The target is a protein kinase domain-containing protein from Glomeromycetes.

Target sequence: MQNEIKIYKVLTNIQGKYIPKLVCYGHYEGGMSFIIGTTLVGTTLGDHITEQQKTKAIEALKAIHDHGVLHNDVRKENILINDNGNVHIIDFGMASLEDLKKKRKSFNRELLELSRLLDYYTM

Starting nanobody binder, numbered sequentially along the chain: QVKLEESGGGLVQAGGSLRLSCAASGSVSSISVMGWFRQAPGKEREFVADILSEIGHTYYADSVKGRFTIYRDNYKNTVYLQMNSLKPEDTAVYYCNAEDFRRNADYWGQGTQVTVSS

Folding the sequences together gives this model.
């Protein structure tokens, strides 16, 4: 979706660090489909993650929030973690730009949802 | 019910410091976020800073970033706002706010006056 491209552009400063780099995008022949190509950044959550990996995931979402972006689809499939402990958040198809000061509740709720999700994996 | 009691307001000269306190009592175990808002005469209430109870992350309005620090007491359900390098434009009633996301409830204190003279 073209909104996702807008979100990636807003997040230019954290591409490759906390989210994938945007490589290409466009419509393809024969349909109304919109395609986004990004770099490969890791695998989805396994059965267990470390406290350090949890901290880095929360850091990643915080960085996204600091740019006024609400992810709106925080779940395990959208969190990629590699063996080096690097974390990237993917799939901004539901994401929105919001006023950080006016939407404090939404940003705080999303960060707490990620924390609770990750607690399940850090047993 | 959660009850919030602010203290620490007062009169201070520009460049000075104050520390506000907000003590929460009652059903405090479900509080998700505590924070501070302020309202100057004739203006709308505006966000100042908040802190997430579970993970300790903080956020500040741009106008106070670098001058104000929010932090909490682990045992007393008390949140503090350390206000340094105060300016006359910081003059306002400061309100403590607590949110309980599970119950979809928020709570407000009575406010404490901060006056910064030039």
């Amino acid at each position: 979706m073209q909104n996702e491209i807008k979100i990636y552009k807003v997040l230019t400063n954290i591409q490759g660090k906390y989210i994938p780099k945007l490589v290409c995008y466009g419509h393809y022949e024969g349909g109304m489909s919109f395609i986004i190509g990004t770099t490969l950044v890791g695998t989805t959550l396994g059965d267990h993650i470390t406290e350090q990996q949890k901290t880095k995931a929360i850091e990643a979402l915080k960085a996204i929030h600091d740019h006024g972006v609400l992810h709106n689809d925080v779940r395990k499939e959208n969190i990629l973690i590699n063996d080096n402990g690097n974390v990237h958040i993917i799939d901004f198809g539901m994401a929105s730009l919001e006023d950080l000061k006016k939407k404090r509740k939404s940003f705080n709720r999303e960060l707490l949802e990620l924390s609770r999700l990750l607690d399940y994996y850090t047993m | 019910q959660v009850k919030l009691e602010e203290s620490g307001g007062g009169l201070v000269q520009a460049g000075g410091s104050l520390r506000l306190s907000c003590a929460a009592s009652g059903s405090v175990s479900s509080i998700s976020v505590m924070g501070w808002f302020r309202q100057a005469p004739g203006k709308e209430r505006e966000f100042v800073a908040d802190i997430l109870s579970e993970i300790g992350h903080t956020y500040y309005a741009d106008s106070v970033k670098g001058r104000f620090t929010i932090y909490r007491d682990n045992y007393k359900n008390t949140v503090y706002l350390q206000m340094n390098s105060l300016k006359p434009e910081d003059t306002a009633v400061y309100y403590c706010n607590a949110e309980d996301f599970r119950r979809n409830a928020d709570y407000w204190g009575q406010g404490t006056q901060v006056t910064v003279s030039s």

All structures and effects described here come from computational prediction rather than measurement.

The first variant changes binder leucine 52 to valine and glutamate 54 to arginine, both in CDR2. Leu52 packs against target Asn108, Leu111 and Leu112, while Glu54 grazes target Leu112 and Ser115. The pair is predicted to hinder binding, and the starting design remains the baseline. No reliable bound arrangement emerges, but valine may be too short, or arginine may be repelled by nearby target Arg116.

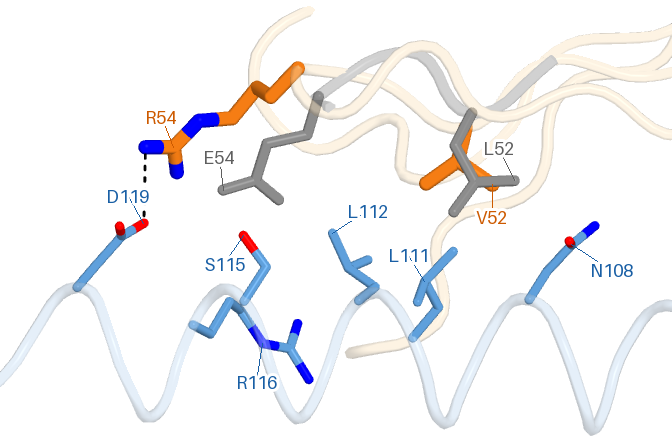
Leucine 52 to valine and glutamate 54 to arginine near target Leu111, Leu112 and Arg116, with old side chains gray, new ones orange and target residues blue. These views use one predicted model apiece and draw its polar contacts as dashes; the text follows the consensus of the predictions, so the two can differ.

The next variant changes leucine 52 to glycine, tyrosine 59 to aspartate and phenylalanine 101 to tyrosine. Tyr59, in CDR2, rests on target Leu100 and Arg104, and Phe101, in CDR3, on target Lys105, Asn108, Arg109 and Leu112. Affinity will probably decrease. The model cannot place this binder with confidence. Glycine removes a nonpolar side chain altogether, a plausible cost, though the other edits may contribute.

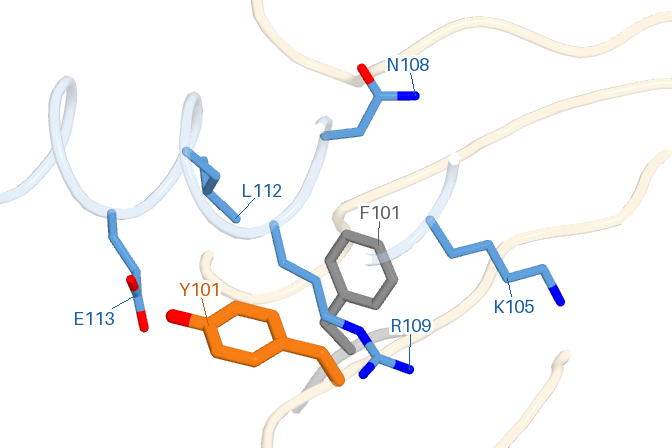
Phenylalanine 101 to tyrosine beside target Lys105, Asn108, Arg109 and Leu112.

Aspartate 50 to arginine comes with glutamate 54 to glycine and asparagine 104 to glutamine. Asp50, in CDR2, forms a salt bridge with target Arg104 and a hydrogen bond to target Asn108, while the binder's Asn104 only brushes target Arg109. These edits would seem to leave predicted affinity far lower. The docking is uncertain, but putting a positive charge opposite an arginine is a likely cause.

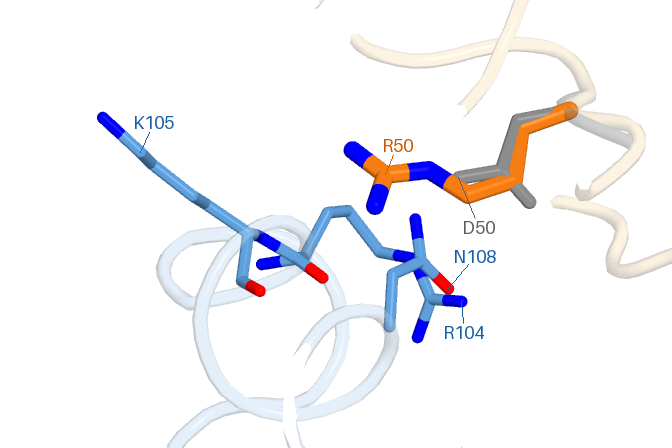
Aspartate 50 to arginine, overlaid on the baseline pose near target Arg104 and Asn108.

Leucine 52 to methionine is paired with isoleucine 55 to arginine. Ile55, in CDR2, lies lightly against target Ile58, Leu111 and Ser115. The variant's modelled engagement with the target fades sharply, leaving no trustworthy contacts. Flexible methionine may pack less snugly than leucine, and arginine may suit these largely nonpolar neighbors poorly.

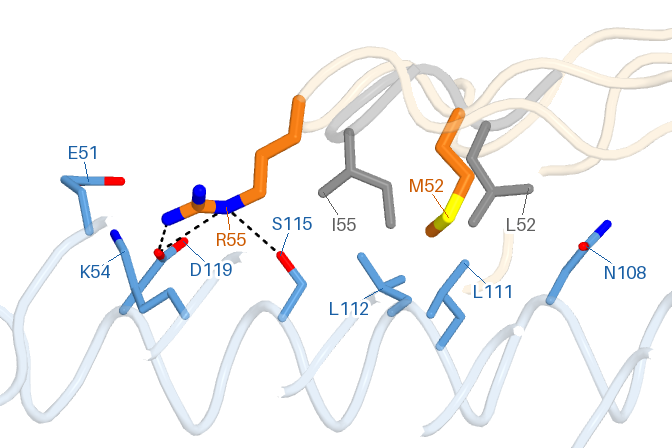
Isoleucine 55 to arginine and leucine 52 to methionine near target Leu111, Leu112 and Ser115.

Another variant changes aspartate 50 to isoleucine and glutamate 54 to tryptophan, replacing the partner of target Arg104 and an acid at the interface edge. Predicted binding comes out much weaker than for the baseline, with no settled pose. Isoleucine can make neither of aspartate's polar bonds, and tryptophan's bulk may add to the loss.

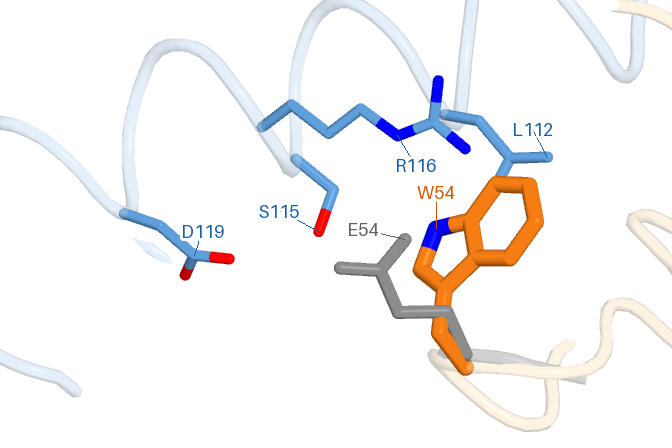
Glutamate 54 to tryptophan, overlaid on the baseline pose near target Leu112, Arg116 and Asp119.

Tyrosine 59 to histidine and phenylalanine 101 to lysine alter the rings lying against target Arg104 and Arg109, respectively. For this binder, the combination is predicted to hinder binding severely. Its placement is unresolved, but lysine plausibly gives up broad packing while bringing positive charge toward target Lys105 and Arg109.

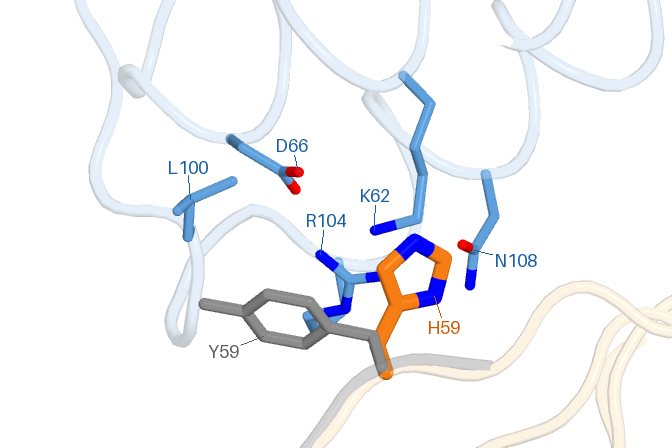
Tyrosine 59 to histidine, overlaid on the baseline pose near target Leu100 and Arg104.

Leucine 52 to serine and glutamate 54 to asparagine replace two neighbors of target Leu112. In this event, affinity will probably drop steeply. No convincing complex forms in the model, perhaps because small, polar serine leaves the target's leucines uncovered.

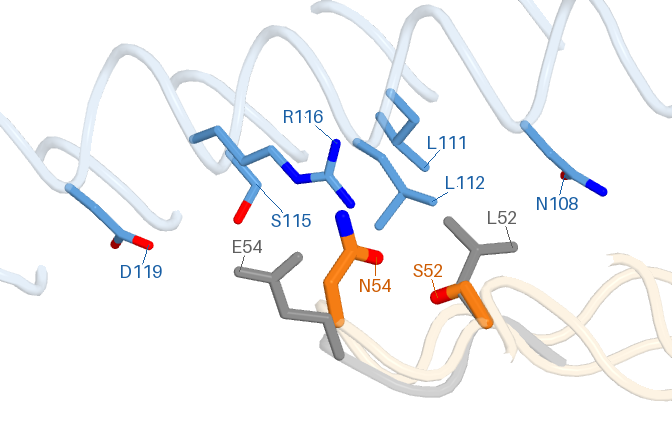
Leucine 52 to serine and glutamate 54 to asparagine, overlaid on the baseline pose near target Leu111 and Leu112.

Valine 33 to serine accompanies leucine 52 to arginine and histidine 57 to serine. Val33, in CDR1, touches target Asn108, and His57, in CDR2, lies against target Lys62 and Leu111. Together, the edits appear to leave computed affinity far lower. There is no dependable pose to inspect, but shrinking two packing residues while placing a charge against the target's leucines could dismantle this patch.

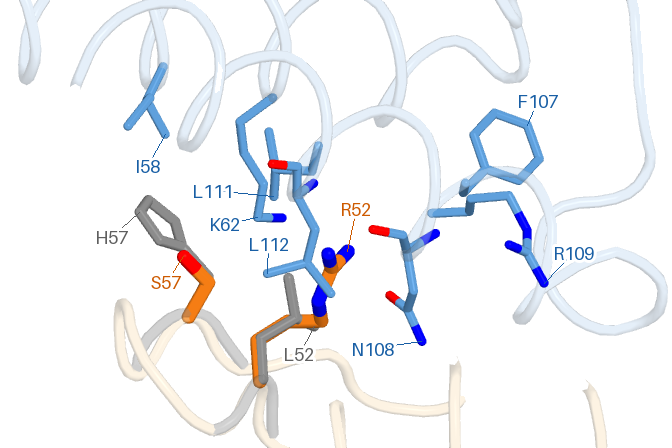
Leucine 52 to arginine and histidine 57 to serine, overlaid on the baseline pose near target Lys62, Leu111 and Leu112.

Leucine 52 to glutamine is combined with arginine 102 to tyrosine. Arg102, in CDR3, sits close to the like charge of target Arg116. Predicted engagement falls away markedly, and the binder's position becomes uncertain. Any relief from repulsion may be outweighed by setting a polar amide against the target's leucines.

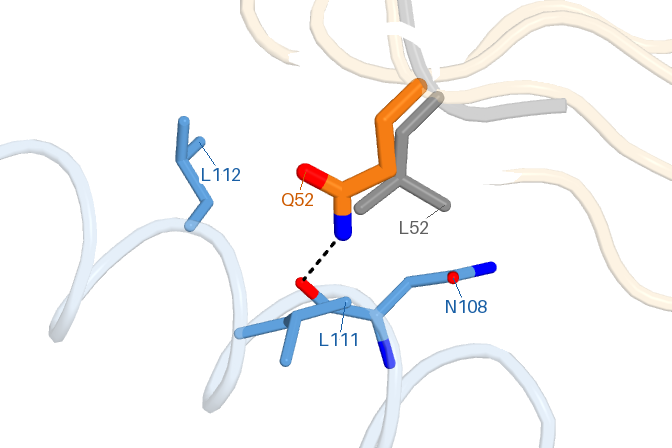
Leucine 52 to glutamine beside target Asn108, Leu111 and Leu112.

Tyrosine 59 to leucine joins glutamate 99 to asparagine. The tyrosine covers target Leu100 and Arg104, while Glu99, in CDR3, just reaches target Lys105. Modelled binding comes out far weaker than for the baseline. Without a credible pose, the cause is unclear, though losing an acid near this positive surface may matter.

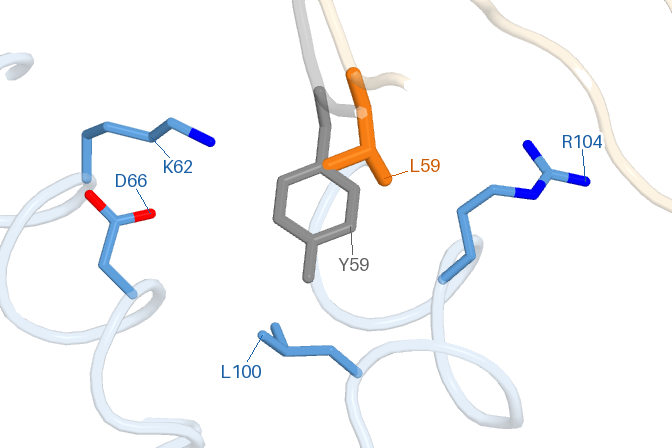
Tyrosine 59 to leucine near target Asp66, Leu100 and Arg104.

Aspartate 50 to tryptophan and leucine 52 to glutamine replace residues that both contact target Asn108. This pairing is predicted to hinder binding greatly. The model finds no firm arrangement, consistent with losing both the salt bridge to target Arg104 and the neighboring nonpolar packing.

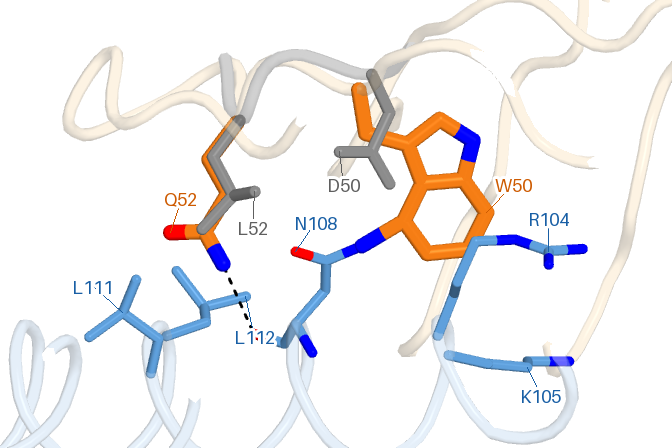
Leucine 52 to glutamine and aspartate 50 to tryptophan near target Arg104, Asn108 and Leu112.

Leucine 52 to isoleucine comes with tyrosine 59 to glutamate, again changing the residues on the target's Leu111 and Leu112 and on its Leu100 and Arg104. Affinity will probably increase, and this variant becomes the baseline. Ile52 retains leucine's contacts, presumably because it preserves both size and nonpolar character. Glu59 loses tyrosine's packing and approaches the like charge of target Asp66, so the contacts do not explain the gain.

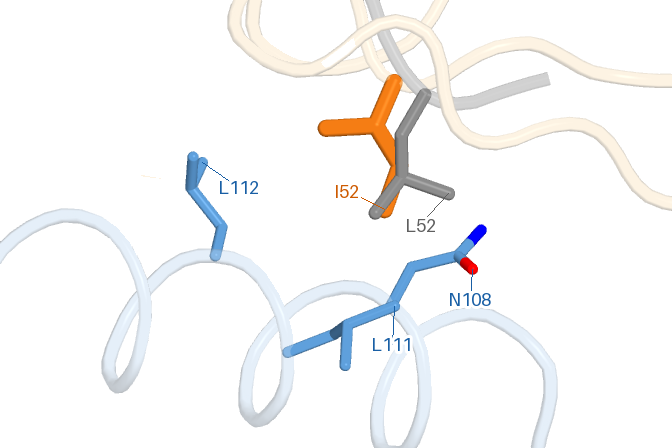
Leucine 52 to isoleucine beside target Asn108, Leu111 and Leu112.

On that baseline, the edits are serine 32 to asparagine, glycine 56 to asparagine and arginine 102 to lysine. Ser32, in CDR1, skims target Leu112, while Gly56 and Arg102 have no consistent target contact here. These edits would seem to leave predicted affinity higher, and all are carried forward. Asn32 now packs against target Leu112, whereas Asn56 and Lys102 find no lasting partner. Elsewhere, binder Phe47 and Glu59 gain contact with target Lys101, the latter through a salt bridge, and Glu59 also packs against target Arg104. Binder Asp106 loses its salt bridge with target Lys105. A small shift in seating may underlie the gain, but no single edit can be credited.

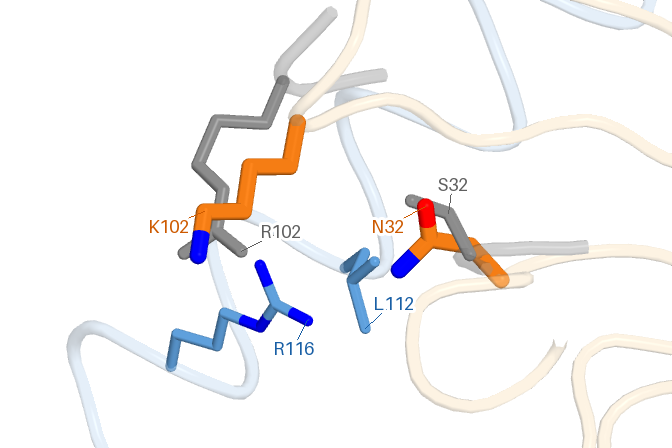
Serine 32 to asparagine and arginine 102 to lysine, with target Leu112 and Arg116.

Asparagine 32 to aspartate is paired with glutamate 99 to tyrosine. In this baseline, Asn32 rests on target Leu112 and Glu99 on target Lys105. The variant's engagement likely intensifies in the model, making it the new baseline. Asp32 keeps its packing and adds a salt bridge to target Arg116, while Tyr99 maintains contact with target Lys105. Binder Asp106 regains its bridge to that lysine, and Glu59 now touches target Leu100. Better charge pairing is a plausible reason, although the edits are not tested separately.

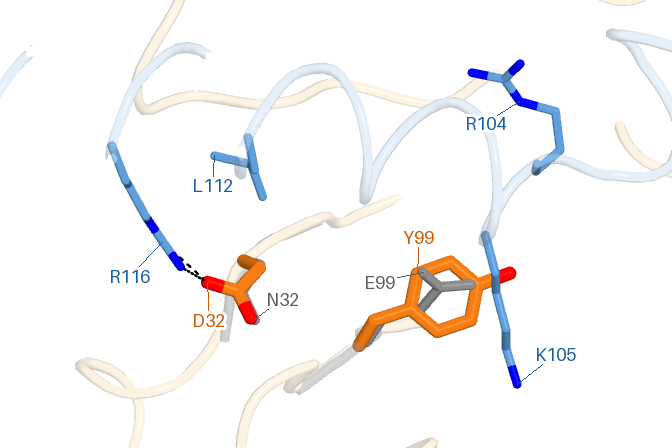
Asparagine 32 to aspartate and glutamate 99 to tyrosine near target Lys105, Leu112 and Arg116.

A further variant changes aspartate 50 to glutamate, isoleucine 55 to aspartate and aspartate 106 to arginine. Asp50 pairs with target Arg104, Ile55 now packs against target Leu111, and Asp106, in CDR3, pairs with target Lys105. Predicted binding comes out far weaker than for the baseline, and the edits are dropped. No pose is reliable. Charge reversal opposite the lysine, an acid against the leucine and glutamate's extra length could each be responsible.

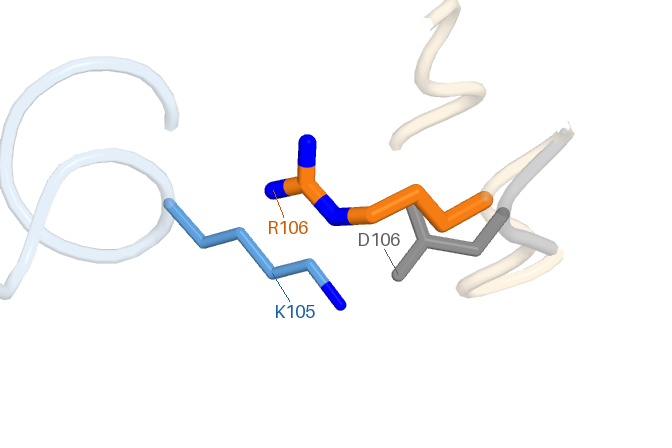
Aspartate 106 to arginine, overlaid on the baseline pose beside target Lys105.

The best design carries Asp32, Ile52, Asn56, Glu59, Tyr99 and Lys102. It is predicted to bind far better than the start, with a confidently modelled interface.

Final sequence: QVKLEESGGGLVQAGGSLRLSCAASGSVSSIDVMGWFRQAPGKEREFVADIISEINHTEYADSVKGRFTIYRDNYKNTVYLQMNSLKPEDTAVYYCNAYDFKRNADYWGQGTQVTVSS

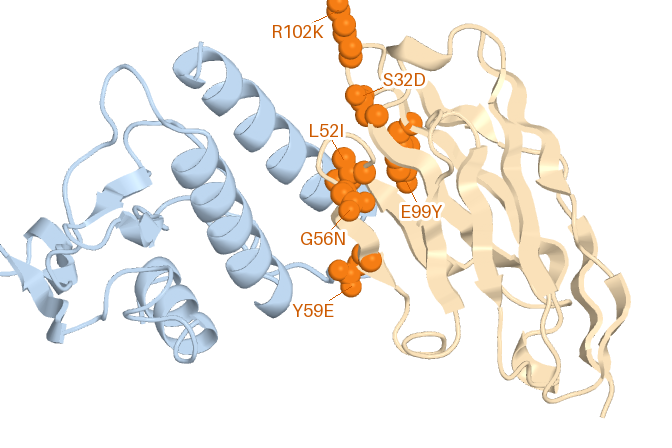
The final complex, with the target pale blue, the binder pale orange and side chains that differ from the start as orange spheres.

Against this target, the predictions favor nonpolar packing on a helical patch, surrounded by acids. Target Asn108, Leu111 and Leu112 are covered by binder Ile52, with help from Val33, Ile55, His57 and Phe101. Position 52 appears to suit leucine or isoleucine, since every variant with a smaller, more flexible or polar residue there fares worse, though always alongside other edits.

Around that patch, binder Asp50 pairs with target Arg104, Asp106 with Lys105, Asp32 and Glu54 with Arg116, and Glu59 and Asp62 with Lys101. Aromatic binder residues Phe47, Tyr99 and Phe101 lie against the target's long basic side chains. The predictions favor keeping aspartate at 50 and phenylalanine at 101, and avoiding new positive charges opposite these basic residues or charged groups against the target's leucines.